Biochemist: The target is a bacterial acyl carrier protein: MQDFPIEELYRIMSEVFMQYDFAFRPDMGAKDVPGWDSLNHSVLMMDIGNATGVDLSPEETAKLPSIGALHALILERMAQLG

The starting nanobody is: QVQLQESGGGLVQAGGSLRLSCAASGSISSAVRLGWYRQAPGKQRELVAAIITGGILDYANSVKGRFTISRDNAANTVYLQMNSLKPEDTAVYYCNVLIAESLFDSYDYWGQGTQVTVSS

The predicted pose of the binder on its target:
């Protein structure tokens, strides 16, 4: 079973947003992270999908309130794959 | 729209305690972050303590072990218990609530502040 700690989400986010020394926090949204626009949000969902095997809609996930909520959804969807 | 009103500030001797309260005009149960910040004269506003979604507590290193943040969702109130106060804790303390409608749409709400003065 694949483990996906929030630090792995932060790693993917750093690559997508080109923020390599950025301190991500679970309460953050897109306005807190340089480079997090709608285009890169779609890229992020694709890269998470490639890493975890879960399907993530850019439109659906954009409605989430925070990075922490996104991570919780990823874990929930990964559990459904098992 | 959420309005925040702080209370509980004042003058206290070093080693003493104060309890700050922040009453919100609307529900804070869905807030992404509930926090207390402070600003001393000539300094930038800094985080003191926060409750983050998922029950995560975040404290500035200078206050760990002395300050405790808590919330009462039924009363729409956030508290900061400040023990073992030091003169360096002297500042205006601000309540903050972060409400997020989505990843791309969030709002910080701030109170007007309450003065805390710690004499030696």
């Amino acid at each position: 079973m694949q483990d996906f700690p929030i630090e792995e989400l932060y790693r993917i986010m750093s690559e997508v947003f080109m923020q390599y020394d950025f301190a991500f926090r679970p309460d953050m949204g897109a306005k807190d992270v340089p480079g997090w626009d709608s285009l890169n949000h779609s890229v992020l969902m694709m890269d998470i999908g490639n890493a975890t095997g879960v399907d993530l809609s850019p439109e659906e996930t954009a409605k989430l309130p925070s990075i922490g909520a996104l991570h919780a959804l990823i874990l929930e969807r990964m559990a459904q794959l098992g | 729209q959420v309005q925040l009103q702080e209370s509980g500030g004042g003058l206290v001797q070093a080693g003493g305690s104060l309890r700050l309260s922040c009453a919100a005009s609307g529900s804070i149960s869905s807030a992404v972050r509930l926090g207390w910040y402070r600003q001393a004269p000539g300094k930038q506003r800094e985080l003191v303590a926060a409750i983050i979604t998922g029950g995560i507590l975040d404290y500035a290193n200078s206050v760990k072990g002395r300050f405790t943040i808590s919330r009462d969702n039924a009363a729409n109130t956030v508290y900061l218990q400040m023990n073992s106060l030091k003169p360096e804790d002297t500042a205006v303390y601000y309540c903050n609530v972060l409400i997020a409608e989505s990843l791309f749409d969030s709002y910080d709400y701030w109170g007007q502040g309450t003065q805390v003065t710690v004499s030696s």

Structural biologist: All structures and binding effects here are computed, not measured.

Biochemist: Numbering each chain sequentially, what does the nanobody's D58->E/S102->D/L103->I/F104->W do?

Structural biologist: In CDR2, D58 forms a salt bridge with target R25. In CDR3, S102 rests against target K63, L103 contacts W36, A62 and S66 while hydrogen-bonding backbone to backbone with A30, A62 and L64, and F104 lies against A30, W36, D37, H41 and A62. Computed binding goes up, making this the parent sequence. Those contacts persist, I103 adds target G29, and W104 reaches S38. Fuller packing may help, though the substitutions come together.

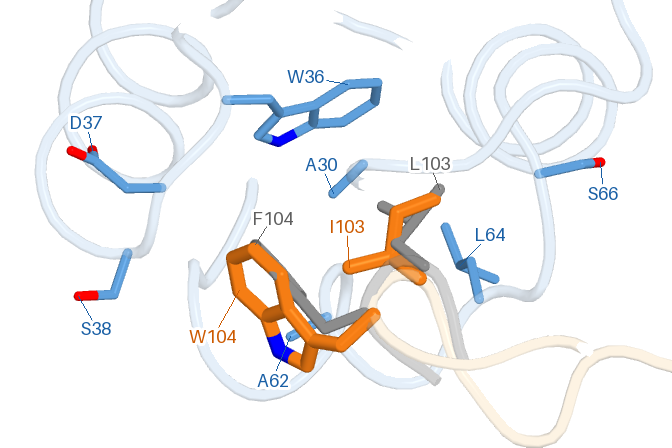
L103->I/F104->W near target A30, W36, S38 and A62, with old side chains gray, new ones orange and target residues blue. Throughout, dashed lines are the polar contacts of just the one model drawn; the text counts only contacts that most of the models share.

Biochemist: What about V32->A/I52->R/E58->D/A100->R?

Structural biologist: V32 in CDR1 touches target P65 and S66, I52 in CDR2 meets P26 and D27, E58 pairs with R25, and A100 in CDR3 contacts P65. Computed binding goes down sharply, and the complex cannot be modelled reliably. Arginines may crowd these small packing sites, but no single substitution can be blamed.

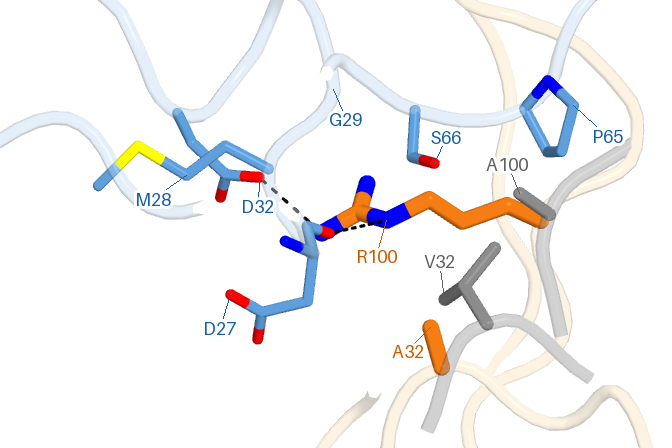
A100->R/V32->A near target D27, P65 and S66.

Biochemist: And D102->E?

Structural biologist: D102 sits against target K63. The substitution is predicted to be harmful. Glutamate keeps both charge and contact, so the contacts offer no explanation, though a shorter side chain may fit better.

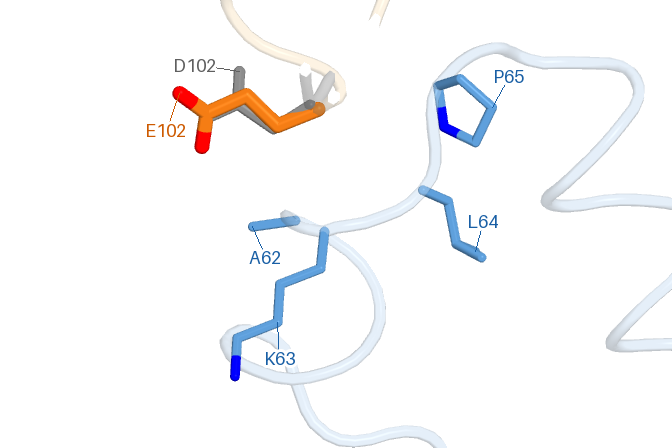
D102->E beside target A62, K63, L64 and P65.

Biochemist: How does E58->R fare?

Structural biologist: E58 makes the salt bridge to target R25. With arginine, computed binding goes down. Positive charges now face each other, probably replacing attraction with repulsion.

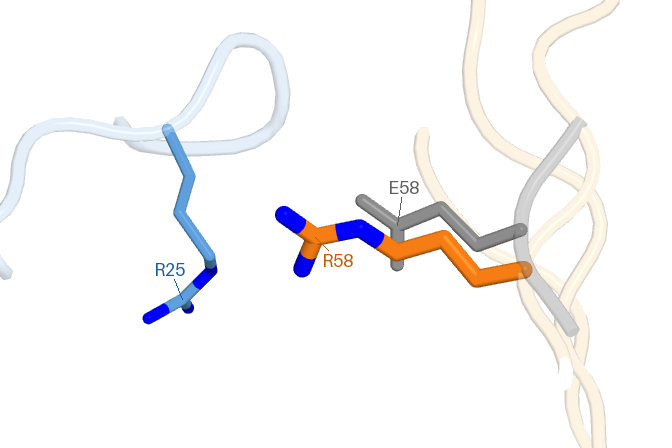
E58->R beside target R25.

Biochemist: What happens with D105->R?

Structural biologist: D105 in CDR3 forms a salt bridge with target K31. Computed binding goes up, and this candidate becomes the parent sequence. R105 has no lasting target contact, so the contacts leave the gain unexplained. That salt bridge appears dispensable.

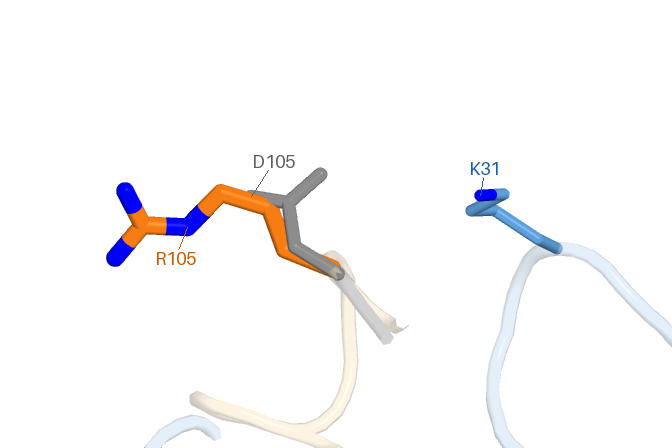
D105->R near target K31.

Biochemist: And E101->P?

Structural biologist: E101, also in CDR3, only grazes target K63. Proline is predicted to be helpful and is carried forward. Its contact is just as marginal, but its ring restricts the backbone and may steady the loop.

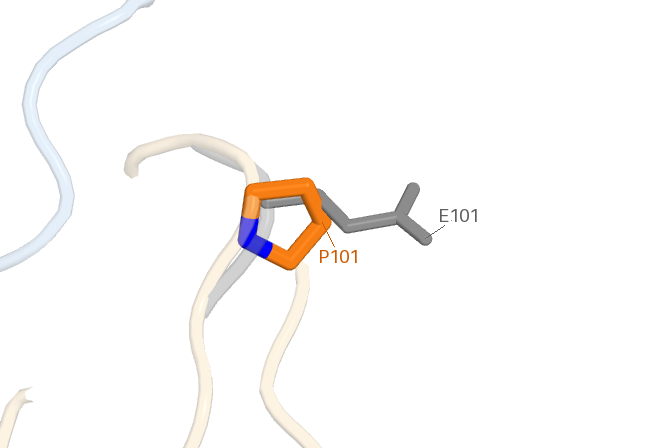
E101->P, with no target residue close enough to draw.

Biochemist: What does S30->G do?

Structural biologist: S30 in CDR1 makes no consistent contact with the target. Computed binding hardly moves, and the parent sequence stays. Glycine makes none either, so losing the hydroxyl probably matters little.

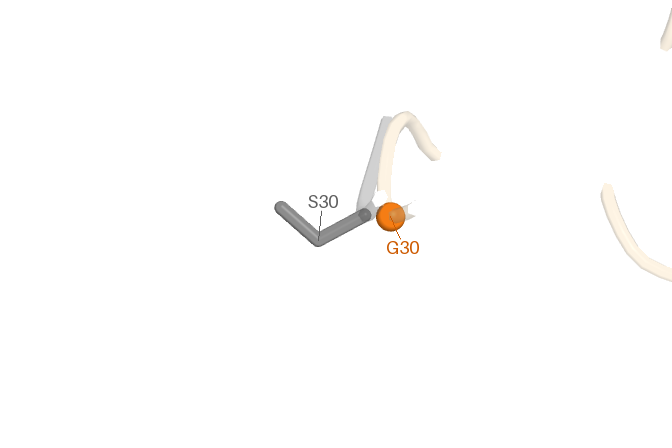
S30->G, with no target residue within drawing distance.

Biochemist: How about W104->F?

Structural biologist: W104 lies against target A30, W36, D37, S38, H41 and A62. Computed binding goes down. Phenylalanine loses W36 here while keeping the rest, suggesting that the larger indole ring fills this site better.

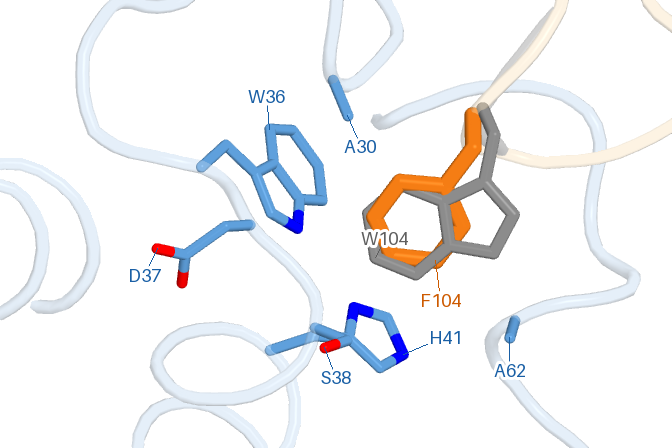
W104->F among target A30, W36, D37, S38, H41 and A62.

Biochemist: What comes of R33->T/P101->Y/D102->Y/S106->N?

Structural biologist: R33 in CDR1 forms a salt bridge with target D27, P101 and D102 border K63, and S106 in CDR3 hydrogen-bonds to K31. The combination is predicted to be very harmful, leaving no dependable bound structure. Losing the charge pair or crowding the loop could be responsible, but the effects cannot be separated.

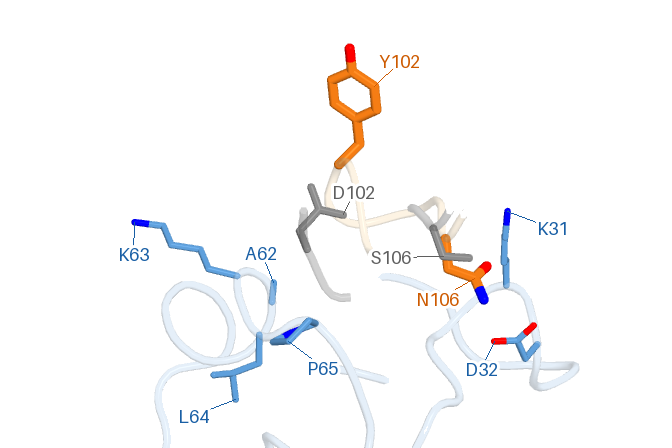
D102->Y/S106->N laid onto the parent sequence's pose, near target K31, D32 and K63.

Biochemist: And A100->S/D102->G/I103->L/W104->F?

Structural biologist: These CDR3 residues contact, respectively, target P65, K63, the surface around W36 and A62, and the site beside H41. Computed binding goes down steeply, and the nanobody's placement becomes uncertain. W104->F is unfavorable alone, and glycine might also loosen the loop.

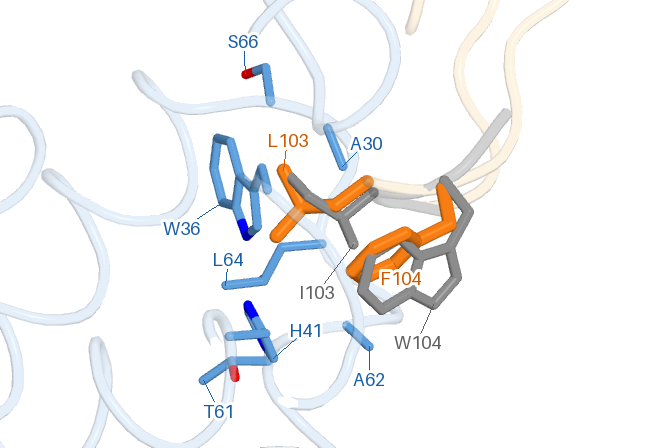
I103->L/W104->F near target A30, W36, H41 and A62.

Biochemist: What about T53->L?

Structural biologist: T53 in CDR2 has no regular partner on the target. Computed binding goes up, so leucine joins the parent sequence. It brushes target S66 and A69, perhaps adding a little nonpolar contact at the rim.

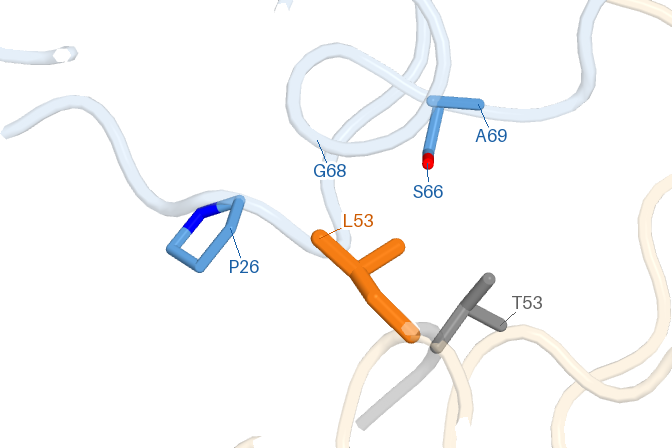
T53->L near target P26, S66, G68 and A69.

Biochemist: What does S30->G do in this background?

Structural biologist: S30 still stands apart from the target. Glycine is predicted to be harmless but is not adopted. It too stays clear, which likely explains the indifference.

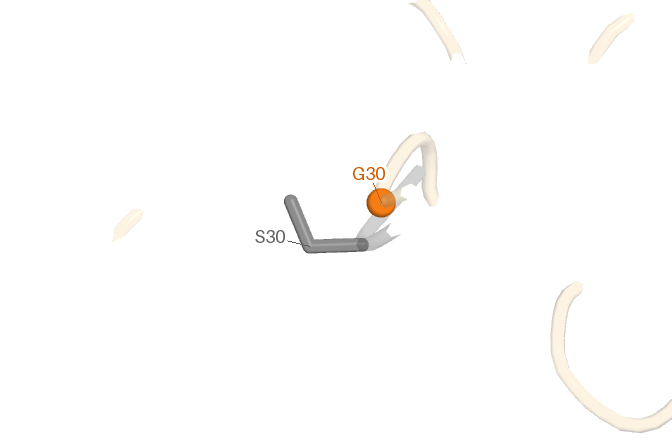
S30->G, with no target residue near enough to show.

Biochemist: And E58->D alone?

Structural biologist: E58 pairs with target R25. Computed binding is essentially unchanged, and glutamate stays. Aspartate keeps the salt bridge, so charge seems to matter more than length.

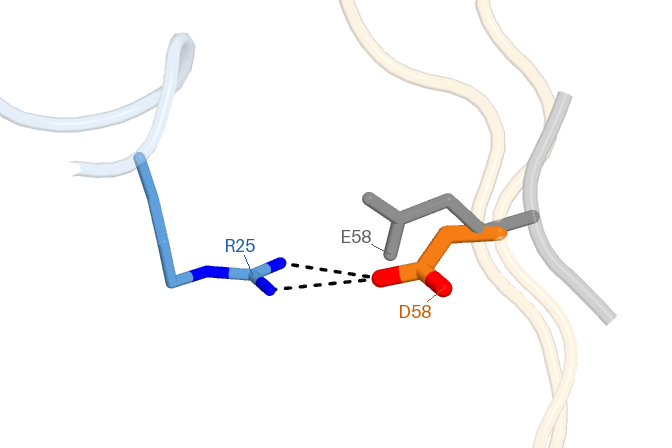
E58->D beside target R25.

Biochemist: How does E58->D/D102->S/I103->L/W104->F fare?

Structural biologist: The parent sequence's residues engage target R25, K63 and the surface around G29, W36 and S38. Restoring the starting residues is predicted to be harmful. D58 loses its hold on R25, L103 gives up its packing against G29 and A62 while keeping the backbone hydrogen bonds, and F104 misses S38. Thinner packing may contribute, consistent with W104->F alone.

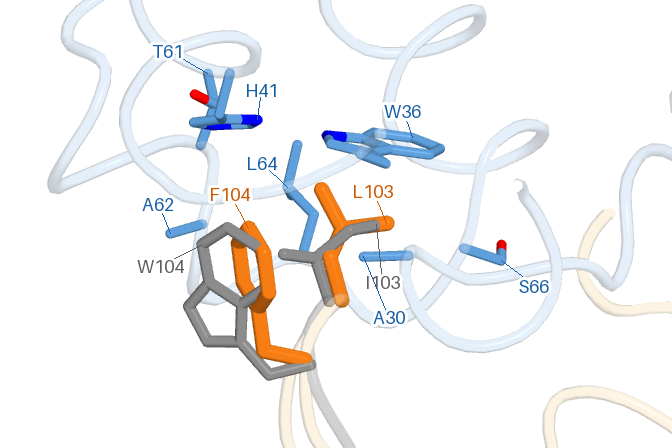
I103->L/W104->F beside target A30, W36, A62 and S66.

Biochemist: What happens with I56->E?

Structural biologist: I56 in CDR2 lacks any stable target contact. The substitution is predicted to be harmless, with no clear gain, and is not kept. Glutamate merely skims target P26, probably remaining exposed to water.

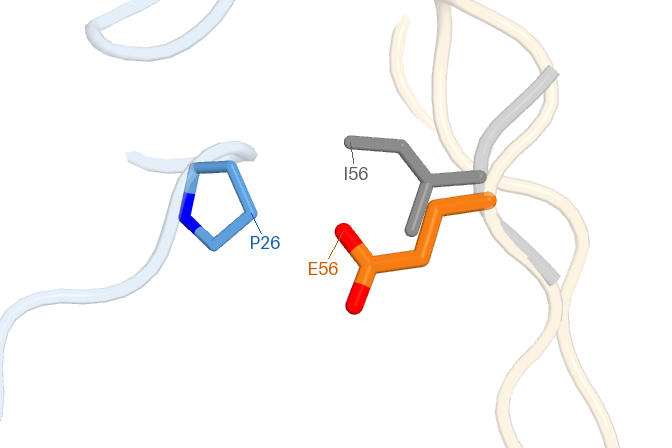
I56->E near target P26.

Biochemist: And S106->Y?

Structural biologist: S106 hydrogen-bonds to target K31 through both backbone and side chain. Computed binding goes down a great deal. Tyrosine leans against K31 without those bonds, suggesting that bulk disrupts a close polar fit.

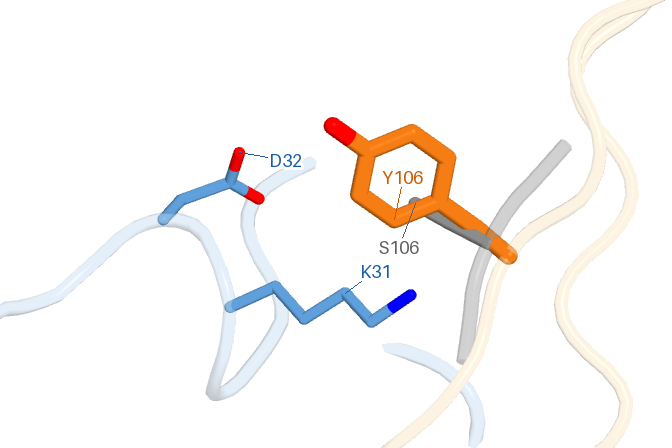
S106->Y beside target K31 and D32.

Biochemist: Which candidate is best overall?

Structural biologist: The one carrying T53->L/D58->E/E101->P/S102->D/L103->I/F104->W/D105->R. Its computed binding is far above the starting nanobody's, and its interface is modelled with confidence.

Its sequence is: QVQLQESGGGLVQAGGSLRLSCAASGSISSAVRLGWYRQAPGKQRELVAAIILGGILEYANSVKGRFTISRDNAANTVYLQMNSLKPEDTAVYYCNVLIAPDIWRSYDYWGQGTQVTVSS

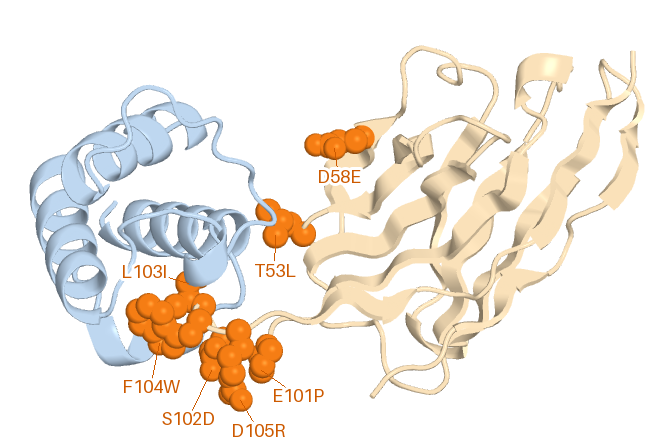
The final complex, with the target pale blue, the nanobody pale orange and side chains that differ from the start as orange spheres.

Biochemist: What does this target want from a binder?

Structural biologist: The predictions favor an interface centered on CDR3. Nanobody I103 supplies hydrophobic packing and backbone hydrogen bonds to target A30, A62 and L64, W104 places a large aromatic against target W36 and H41, and small, polar S106 holds K31. Against target K63, aspartate suits position 102 better than glutamate. Around this core, position 58 favors an acid facing target R25. Nanobody R33 pairs with target D27, and nonpolar V32, I52 and A100 cover the surface around P26 and P65, though these are never substituted alone. Leucine at 53, proline at 101 and arginine at 105 are favored despite little direct contact, while 30 and 56 tolerate the substitutions tried. The predictions argue against positive charge at 58, a smaller ring at 104 and bulk at 106.